# Fitting a nanobody to the helices of a DUF4286 protein

The starting design is a nanobody that sits against a mostly helical face of its target, a bacterial protein of the DUF4286 family.

Target sequence, possibly one domain of the protein: MTAYFIVRAEVEPDARDAFDRWYETEHLPDAVAALGAAGASRGWSGVEDNVHVAFYEFADMAAVQRMMASDALKGMIAEFSRHWDGKVTRTRDAVELIQKI

Starting nanobody: QVQLAESGGGLVQPGGSLRLSCSASGGDFDRLSFGWYRQAPGKQRELVASIGSALSSITNYADSVKGRFTISRDNVEKRVYLEMNNLKPEDTAVYYCNAGFLGIEYWGQGTQVTVSS

Predicted starting complex, target first:
Amino acid sequence: MTAYFIVRAEVEPDARDAFDRWYETEHLPDAVAALGAAGASRGWSGVEDNVHVAFYEFADMAAVQRMMASDALKGMIAEFSRHWDGKVTRTRDAVELIQKI
Amino acid sequence: QVQLAESGGGLVQPGGSLRLSCSASGGDFDRLSFGWYRQAPGKQRELVASIGSALSSITNYADSVKGRFTISRDNVEKRVYLEMNNLKPEDTAVYYCNAGFLGIEYWGQGTQVTVSS
């Protein structure tokens, strides 16, 4: 069953525009390539100010779990932290789709 | 294979200035993002400053160096700089250049900066 790696980011208002441009032009494409995702999407929360969510698609939960144990993820986290520590806080989730209608 | 080499470290008096340089070879310089880290004896390595790839203009600084240190990149000469002004004894450390691309990290061997009291 298709699975998603999900990254939620709380972004300081002053950093939002730069974060949005960076995610669009560099980070989302680079993360798909580095993490081996089948695709990705991202958006801003409609209910929480300055909350960004990215969804990385994988073939199954085993693929997500292999990626989460990888050096590639460690490196992408390190790159993110270099640019955004002090301005952005993150949480991560991994979700297996069990129903789609 | 990206290789990083730092230079420009040395001994300086408090209030002085230094400019560190990091040369990068063996990769696509424009796609690399960079960071300067430092490590003082007995302490963990900490981020000092970072700069994104040539596609972005993002920079970040540790609170302890904001207003005193400036990171920059020269995409023609393929160098990254850390200009350090108003140096303090607390800035004494080995400074490391770091680069990242697609989740892969590269490190230089470090350059010593000593701010004498």

Numbering runs sequentially along each chain and follows no antibody scheme. The structures and binding effects here are plausible, but all are computed and none is measured.

The target's R82 is surrounded by the nanobody's S33, Y37, L47, S50, N98 and E105. In CDR2, S53 and S56 hydrogen-bond to the target's E26, while I58 lies against its W22, H83 and W84. The nanobody's R31 and L102 meet the target's D30. Each variant below adds one mutation to the running best.

## CDR3 and the surface around G75 and R82

What does G to K at position 103 do? The nanobody's G103, in CDR3, only brushes the target's A34, D71, A72, G75 and M76. The mutation is predicted to be very harmful. The variant cannot be placed reliably on the target, so there are no new contacts to read, but a long, charged side chain may lack room here.

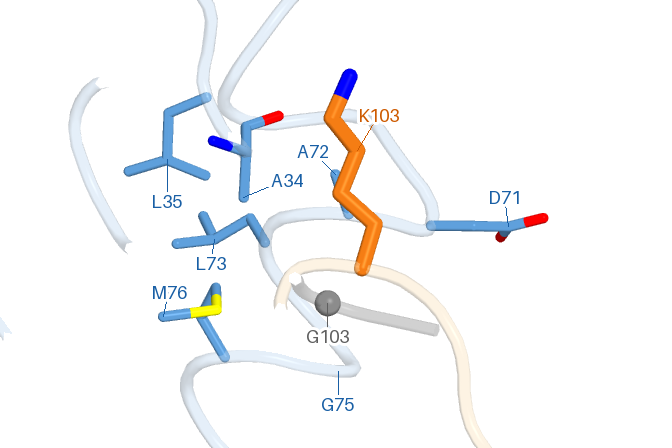
G to K at position 103, laid onto the earlier pose near the target's A34, D71, G75 and M76, with the old side chain gray, the new one orange and target residues blue. The close-ups each come from a single predicted structure, whose polar contacts are dashed; a bond that most other predictions lack is treated as absent in the text.

How about G to L at position 103? Leucine offers a hydrophobic side chain to the same lightly touched patch. This too is predicted to be very harmful. Again no trustworthy pose emerges, which suggests that lysine's charge was not the whole problem.

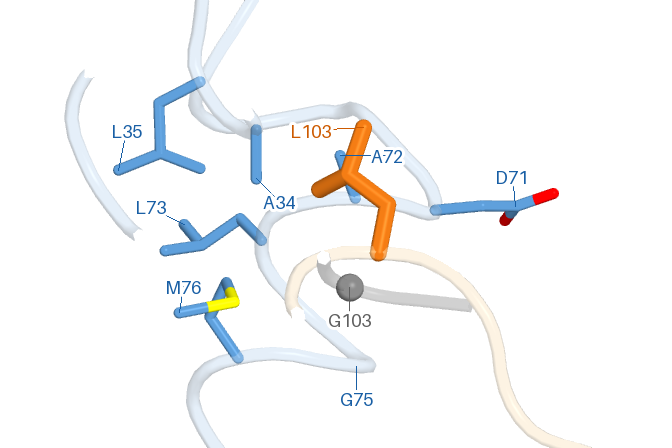
G to L at position 103, laid onto the earlier pose near the target's A34, A72, G75 and M76.

Does an aromatic ring fit, with G to F at position 103? In place of glycine's glancing contacts, it is predicted to be harmful, though less severely. F103 does settle against the target's H27, D30, A31, A34, G75, M76 and E79. That broad contact may come at the cost of a loop shape that glycine allows. The starting design remains the running best.

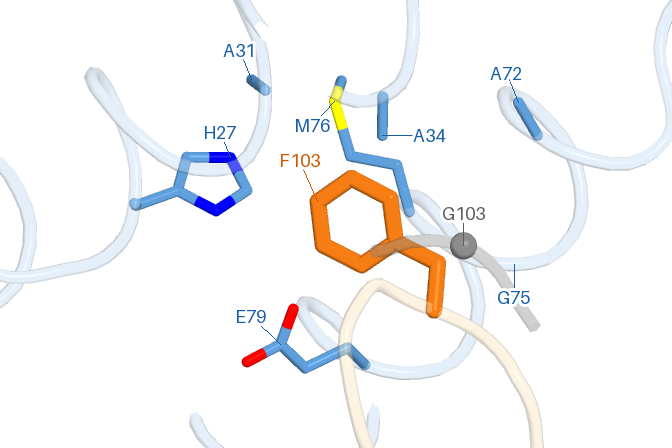
G to F at position 103, with the target's H27, A31, A34, M76 and E79.

What follows from N to Q at position 98? The nanobody's N98, in CDR3, hydrogen-bonds to the target's R82. Lengthening it by one carbon is predicted to be helpful, and this variant becomes the running best. Q98 gives up the hydrogen bond and rests against R82 instead, as does the nanobody's E105. A closer fit around the long arginine side chain may be worth more than the lost bond.

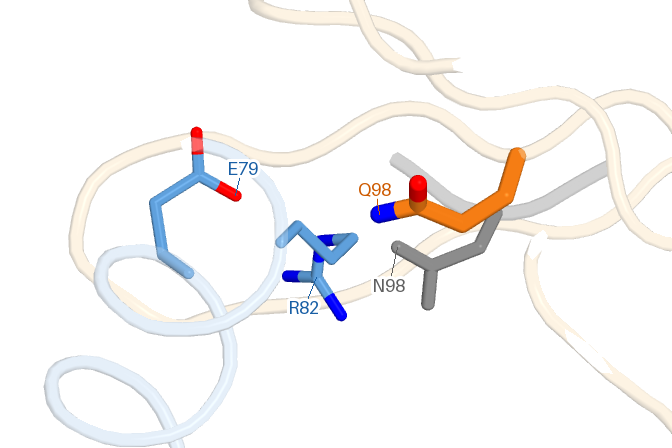
N to Q at position 98, with the target's E79 and R82.

What about G to A at position 100? This CDR3 glycine just grazes the target's E79. The added methyl group is predicted to be helpful, so A100 is carried forward with Q98. The contacts do not explain the gain: A100 only skims R82, and E105 loses its new close fit there. Alanine may steady the loop, since it permits fewer backbone shapes than glycine.

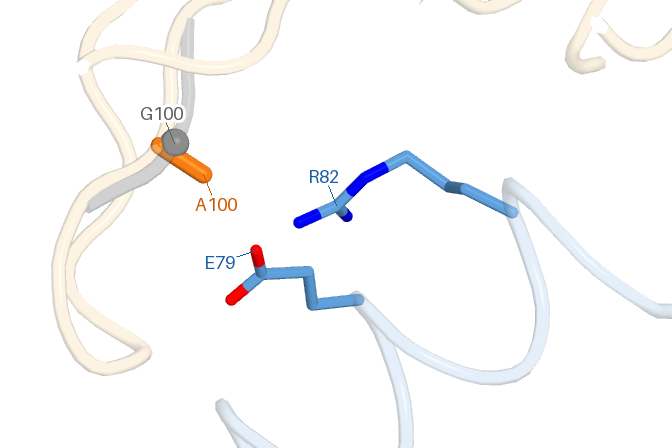
G to A at position 100, with the target's E79 and R82.

## CDR2 and CDR3 on either side of the site

How does L to H at position 55 fare? In the running best, this CDR2 leucine lightly touches the target's T25 and E26. The prediction is that histidine is harmful. H55 keeps only a faint contact with T25, and the nanobody's S56 loses its hydrogen bond to E26. The polar ring may shift the loop away from that glutamate.

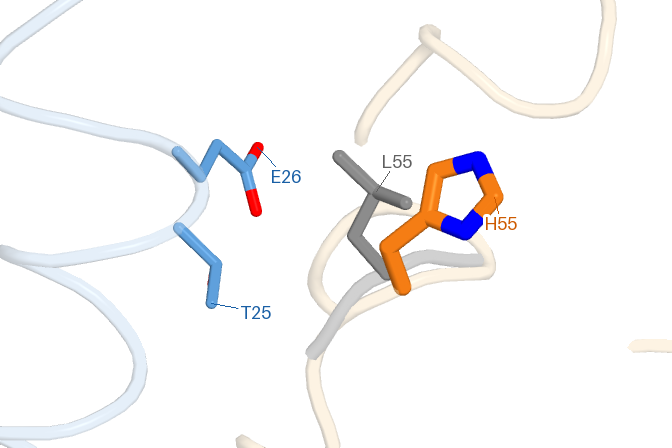
L to H at position 55, with the target's T25 and E26.

Is G to Q at position 103 an option? The nanobody's glycine now skims the target's G75, M76 and E79. Glutamine is predicted to be very harmful, and leaves the binding pose uncertain. With charged, hydrophobic and neutral polar side chains all faring badly, the likely need is for glycine's small size or backbone freedom.

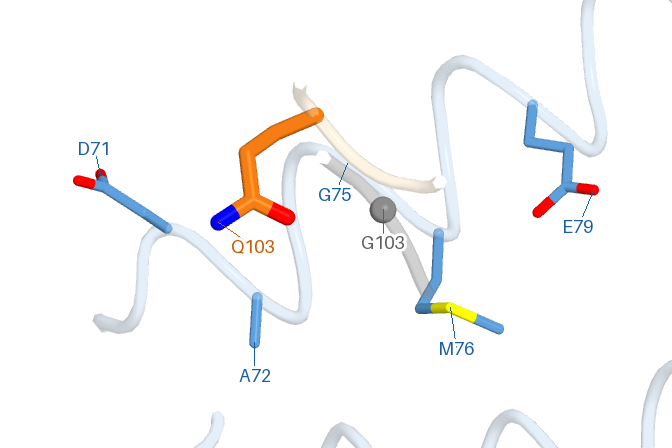
G to Q at position 103, with the target's G75, M76 and E79.

What happens with G to S at position 52? The nanobody's G52, in CDR2, makes only slight contact with the target's H83. Serine is predicted to be helpful and joins Q98 and A100 in the running best. S52 sits against H83, while the nanobody's L55 closes onto T25 and its L102 onto A34. The small side chain seems to fill a gap and let both loops seat more snugly.

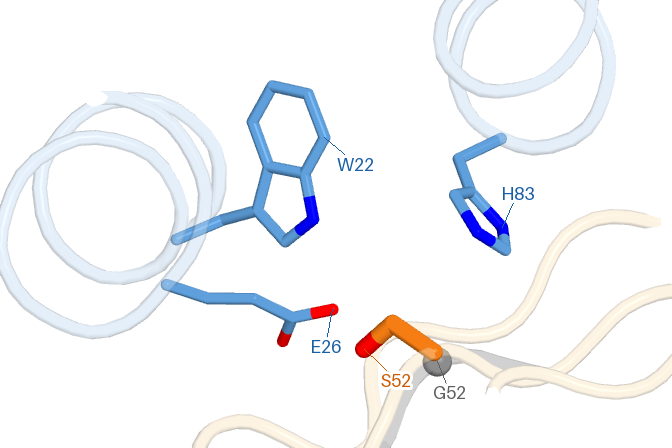
G to S at position 52, with the target's W22, E26 and H83.

How does G to F at position 103 behave in this new setting? The nanobody's glycine here just reaches the target's G75 and M76. This time the mutation is predicted to be very harmful. F103 leans on A72 and G75. The nanobody's S52 and the backbone of its S56 gain hydrogen bonds to E26, but its N60 loses one to K87. Making room for the ring appears to shift the whole nanobody.

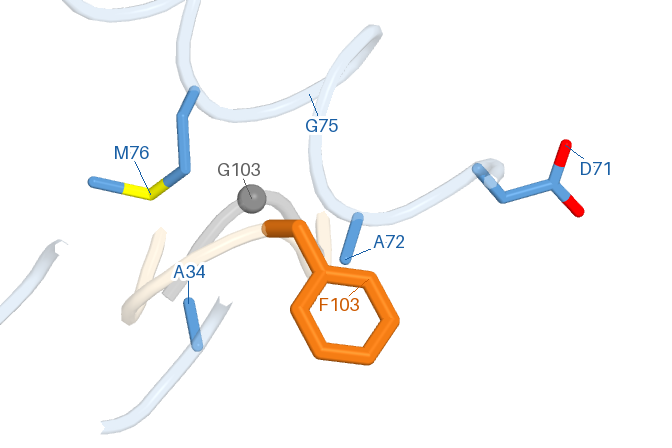
G to F at position 103, with the target's A34, A72, G75 and M76.

## CDR2 along W22, T25 and E26

What comes of S to I at position 52? The nanobody's serine rests against the target's H83, and isoleucine is larger, branched and hydrophobic. The swap is predicted to be very harmful. I52 reaches both W22 and H83, but the backbone of S53 loses its hydrogen bond to E26, L55 leaves T25, and N60 loses its bond to K87. The extra bulk probably props CDR2 away from the surface.

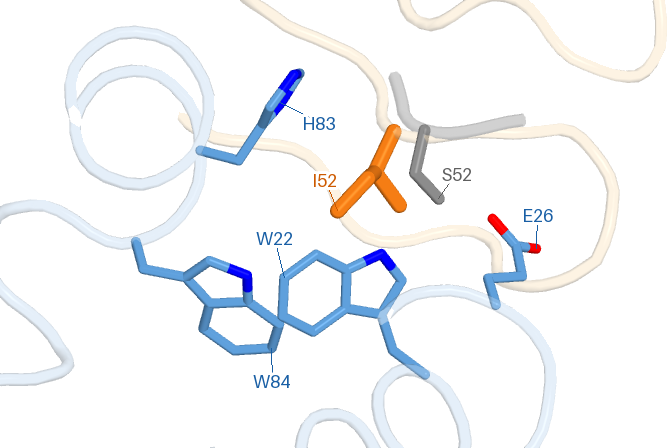
S to I at position 52, with the target's W22, E26, H83 and W84.

And S to R at position 52? Replacing the serine beside the target's H83 puts a positive charge near the acidic E26. The result is predicted to be very harmful, with no dependable pose for the complex. Taken with isoleucine, this suggests a space that holds serine and little more, so S52 stays.

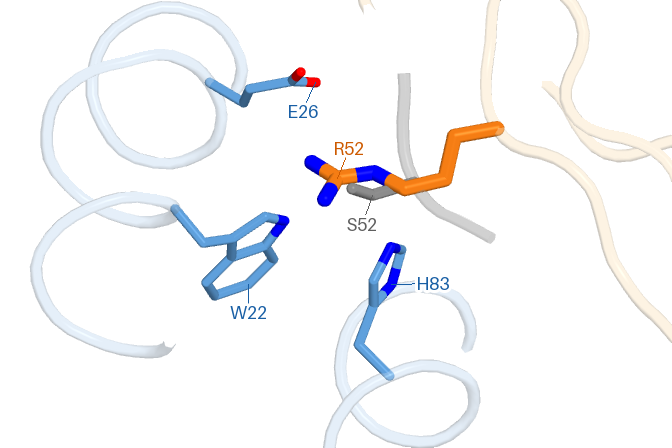
S to R at position 52, with the target's W22, E26 and H83.

What is the effect of S to I at position 53? The nanobody's S53 hydrogen-bonds to the target's E26 through both backbone and side chain. Isoleucine here is predicted to be very harmful. It keeps the backbone bond and lies against E26, but has no hydroxyl to offer the carboxylate. L55 also loosens from E26, and L102 from A34. Hydrophobic contact seems a poor substitute for the side-chain bond.

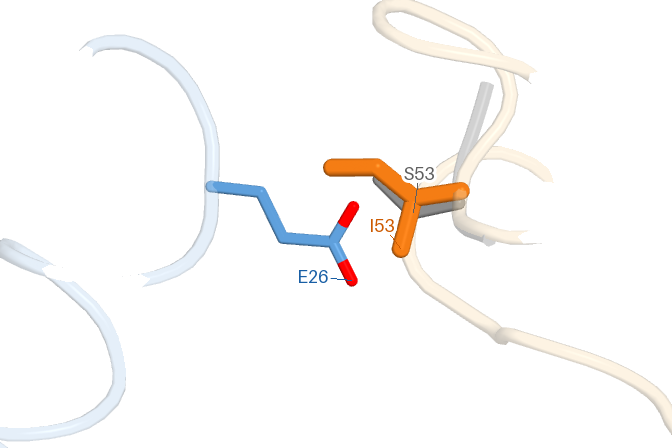
S to I at position 53, with the target's E26.

Would a polar replacement, S to D at position 53, differ? It removes the same hydroxyl from the target's E26. This one is predicted to be harmful, though less so than isoleucine. D53 retains the backbone bond but presses a negative charge against the glutamate, and L55 slips off T25 and E26. Neither replacement can donate a side-chain hydrogen bond, which is probably what this position needs.

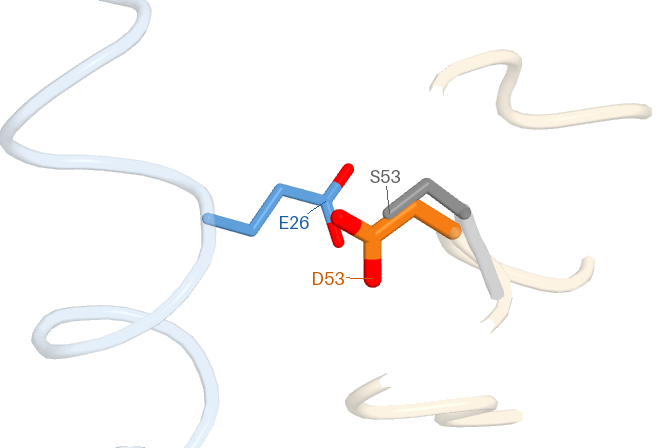
S to D at position 53, with the target's E26.

What does S to E at position 56 bring? The nanobody's S56 lies against the target's W22 and hydrogen-bonds to E26. A very harmful effect is predicted. E56 trades those contacts for a salt bridge and close contact with R21, while L102 comes away from A34. The new ion pair apparently cannot repay the loss of serine's compact fit.

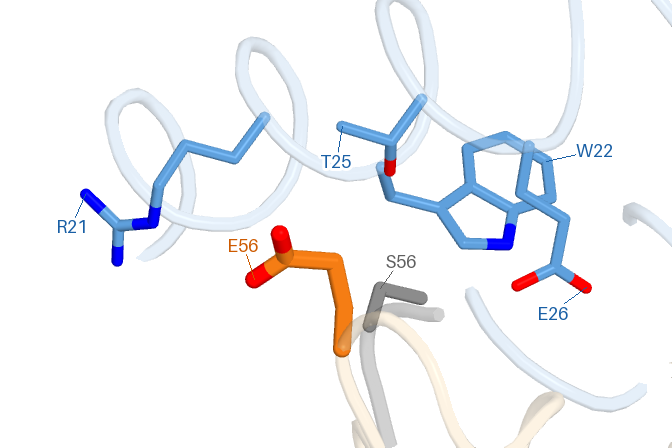
S to E at position 56, with the target's R21, W22, T25 and E26.

Can L to D at position 55 be accommodated? By now the nanobody's leucine sits firmly against the target's T25 and E26. Aspartate is predicted to be harmful. D55 hardly reaches T25, although S53 moves closer to E26. Like histidine, it probably lacks the nonpolar shape to cover the carbon atoms of these target side chains.

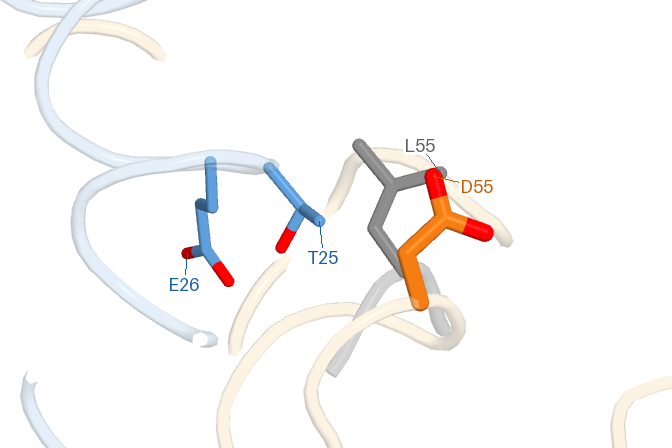
L to D at position 55, with the target's T25 and E26.

## CDR1 and CDR3 near E79 and D30

What about S to D at position 33? In the running best, this CDR1 serine hydrogen-bonds to the target's E79. The mutation is predicted to be very harmful. D33 gains a hydrogen bond to H83 and fits against E79 and H83, but its charge lies close to both E26 and E79. Repulsion from these glutamates likely outweighs the new contacts.

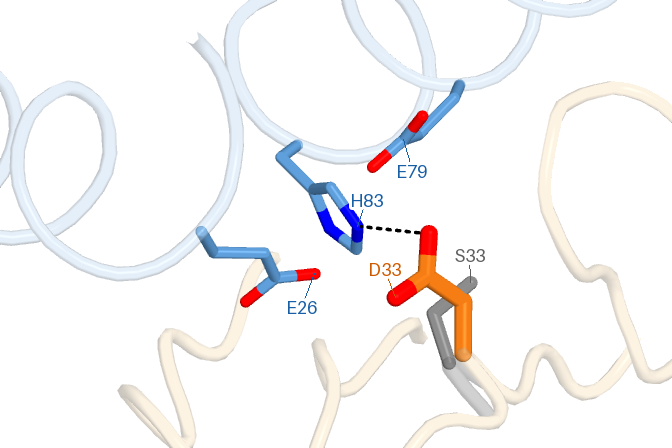
S to D at position 33, with the target's E26, E79 and H83.

How does the design respond to L to G at position 102? This CDR3 leucine lies across the target's D30 and A34. Removing its side chain is predicted to be very harmful, and the variant has no reliable placement. Leucine may anchor the loop here, and a glycine next to G103 could also leave it too floppy.

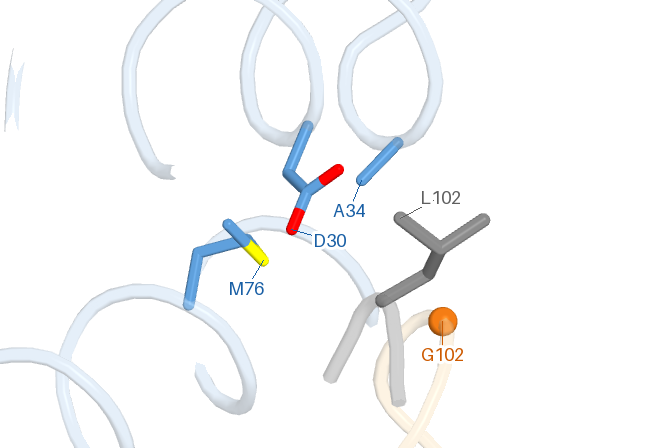
L to G at position 102, laid onto the earlier pose near the target's D30, A34 and M76.

## CDR2 beside R21 and T25

What does a positive charge do, with S to R at position 56? It replaces the serine that touches the target's W22 and bonds to E26. Arginine is predicted to be very harmful. R56 lies against W22 and the like-charged R21, L55 loosens from E26, and N60 loses its hydrogen bonds to the backbone of H83 and D85. Since either charge fares badly, size and the missing E26 bond are the likelier shared causes.

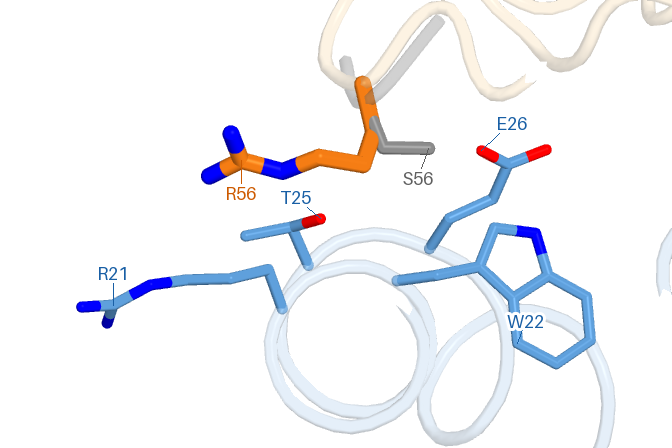
S to R at position 56, with the target's R21, W22, T25 and E26.

Does L to F at position 55 suit this surface? It exchanges the leucine against the target's T25 and E26 for a larger hydrophobic group. The variant is predicted to be very harmful. F55 only grazes R21 and T25, and the nanobody's N60 loses its hydrogen bond to K87. Alongside histidine and aspartate, this suggests that leucine's shape matters as well as its hydrophobicity.

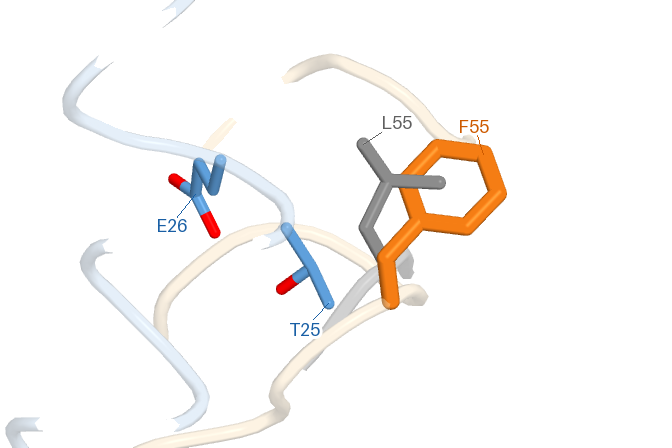
L to F at position 55, with the target's T25 and E26.

## What the target wants

The best design overall carries G to S at position 52, N to Q at position 98 and G to A at position 100. It is predicted to bind much better than the starting design, with a confidently modelled interface.

Final nanobody: QVQLAESGGGLVQPGGSLRLSCSASGGDFDRLSFGWYRQAPGKQRELVASISSALSSITNYADSVKGRFTISRDNVEKRVYLEMNNLKPEDTAVYYCQAAFLGIEYWGQGTQVTVSS

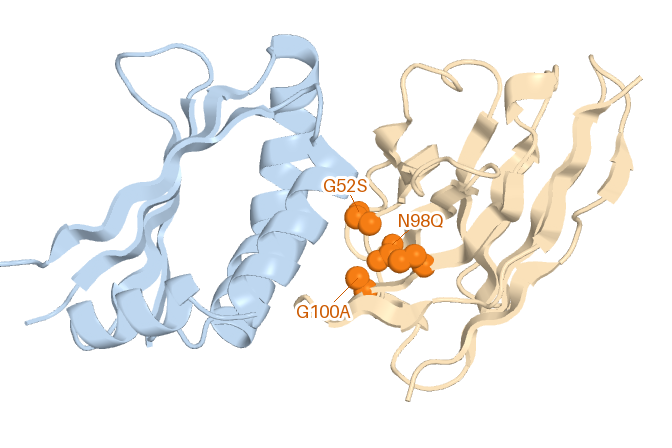
The whole final complex, with the target pale blue, the nanobody pale orange and the side chains that differ from the start as orange spheres.

The predictions favor a binder that encloses the target's R82, with glutamine at position 98 alongside Y37, L47, S50 and a salt bridge from E105. They favor small hydrogen-bond donors facing the target's glutamates: serines at 53 and 56 for E26, and at 33 for E79. Leucines are preferred at 55, over the target's T25 and E26, and at 102, over D30 and A34. The binder's R31, I58 and N60 also hold the modelled interface, at D30, the tryptophans and the stretch from R82 to K87 respectively, though no variant tests them.

Where space is tight, the predictions favor serine at 52, alanine at 100 and glycine at 103. They argue against bulky side chains at 52, 56 and 103, rings or aspartate at 55, and negative charge near the target's E26 and E79. On this surface, modest additions that preserve the surrounding fit fare better than large side chains that reach for new contacts.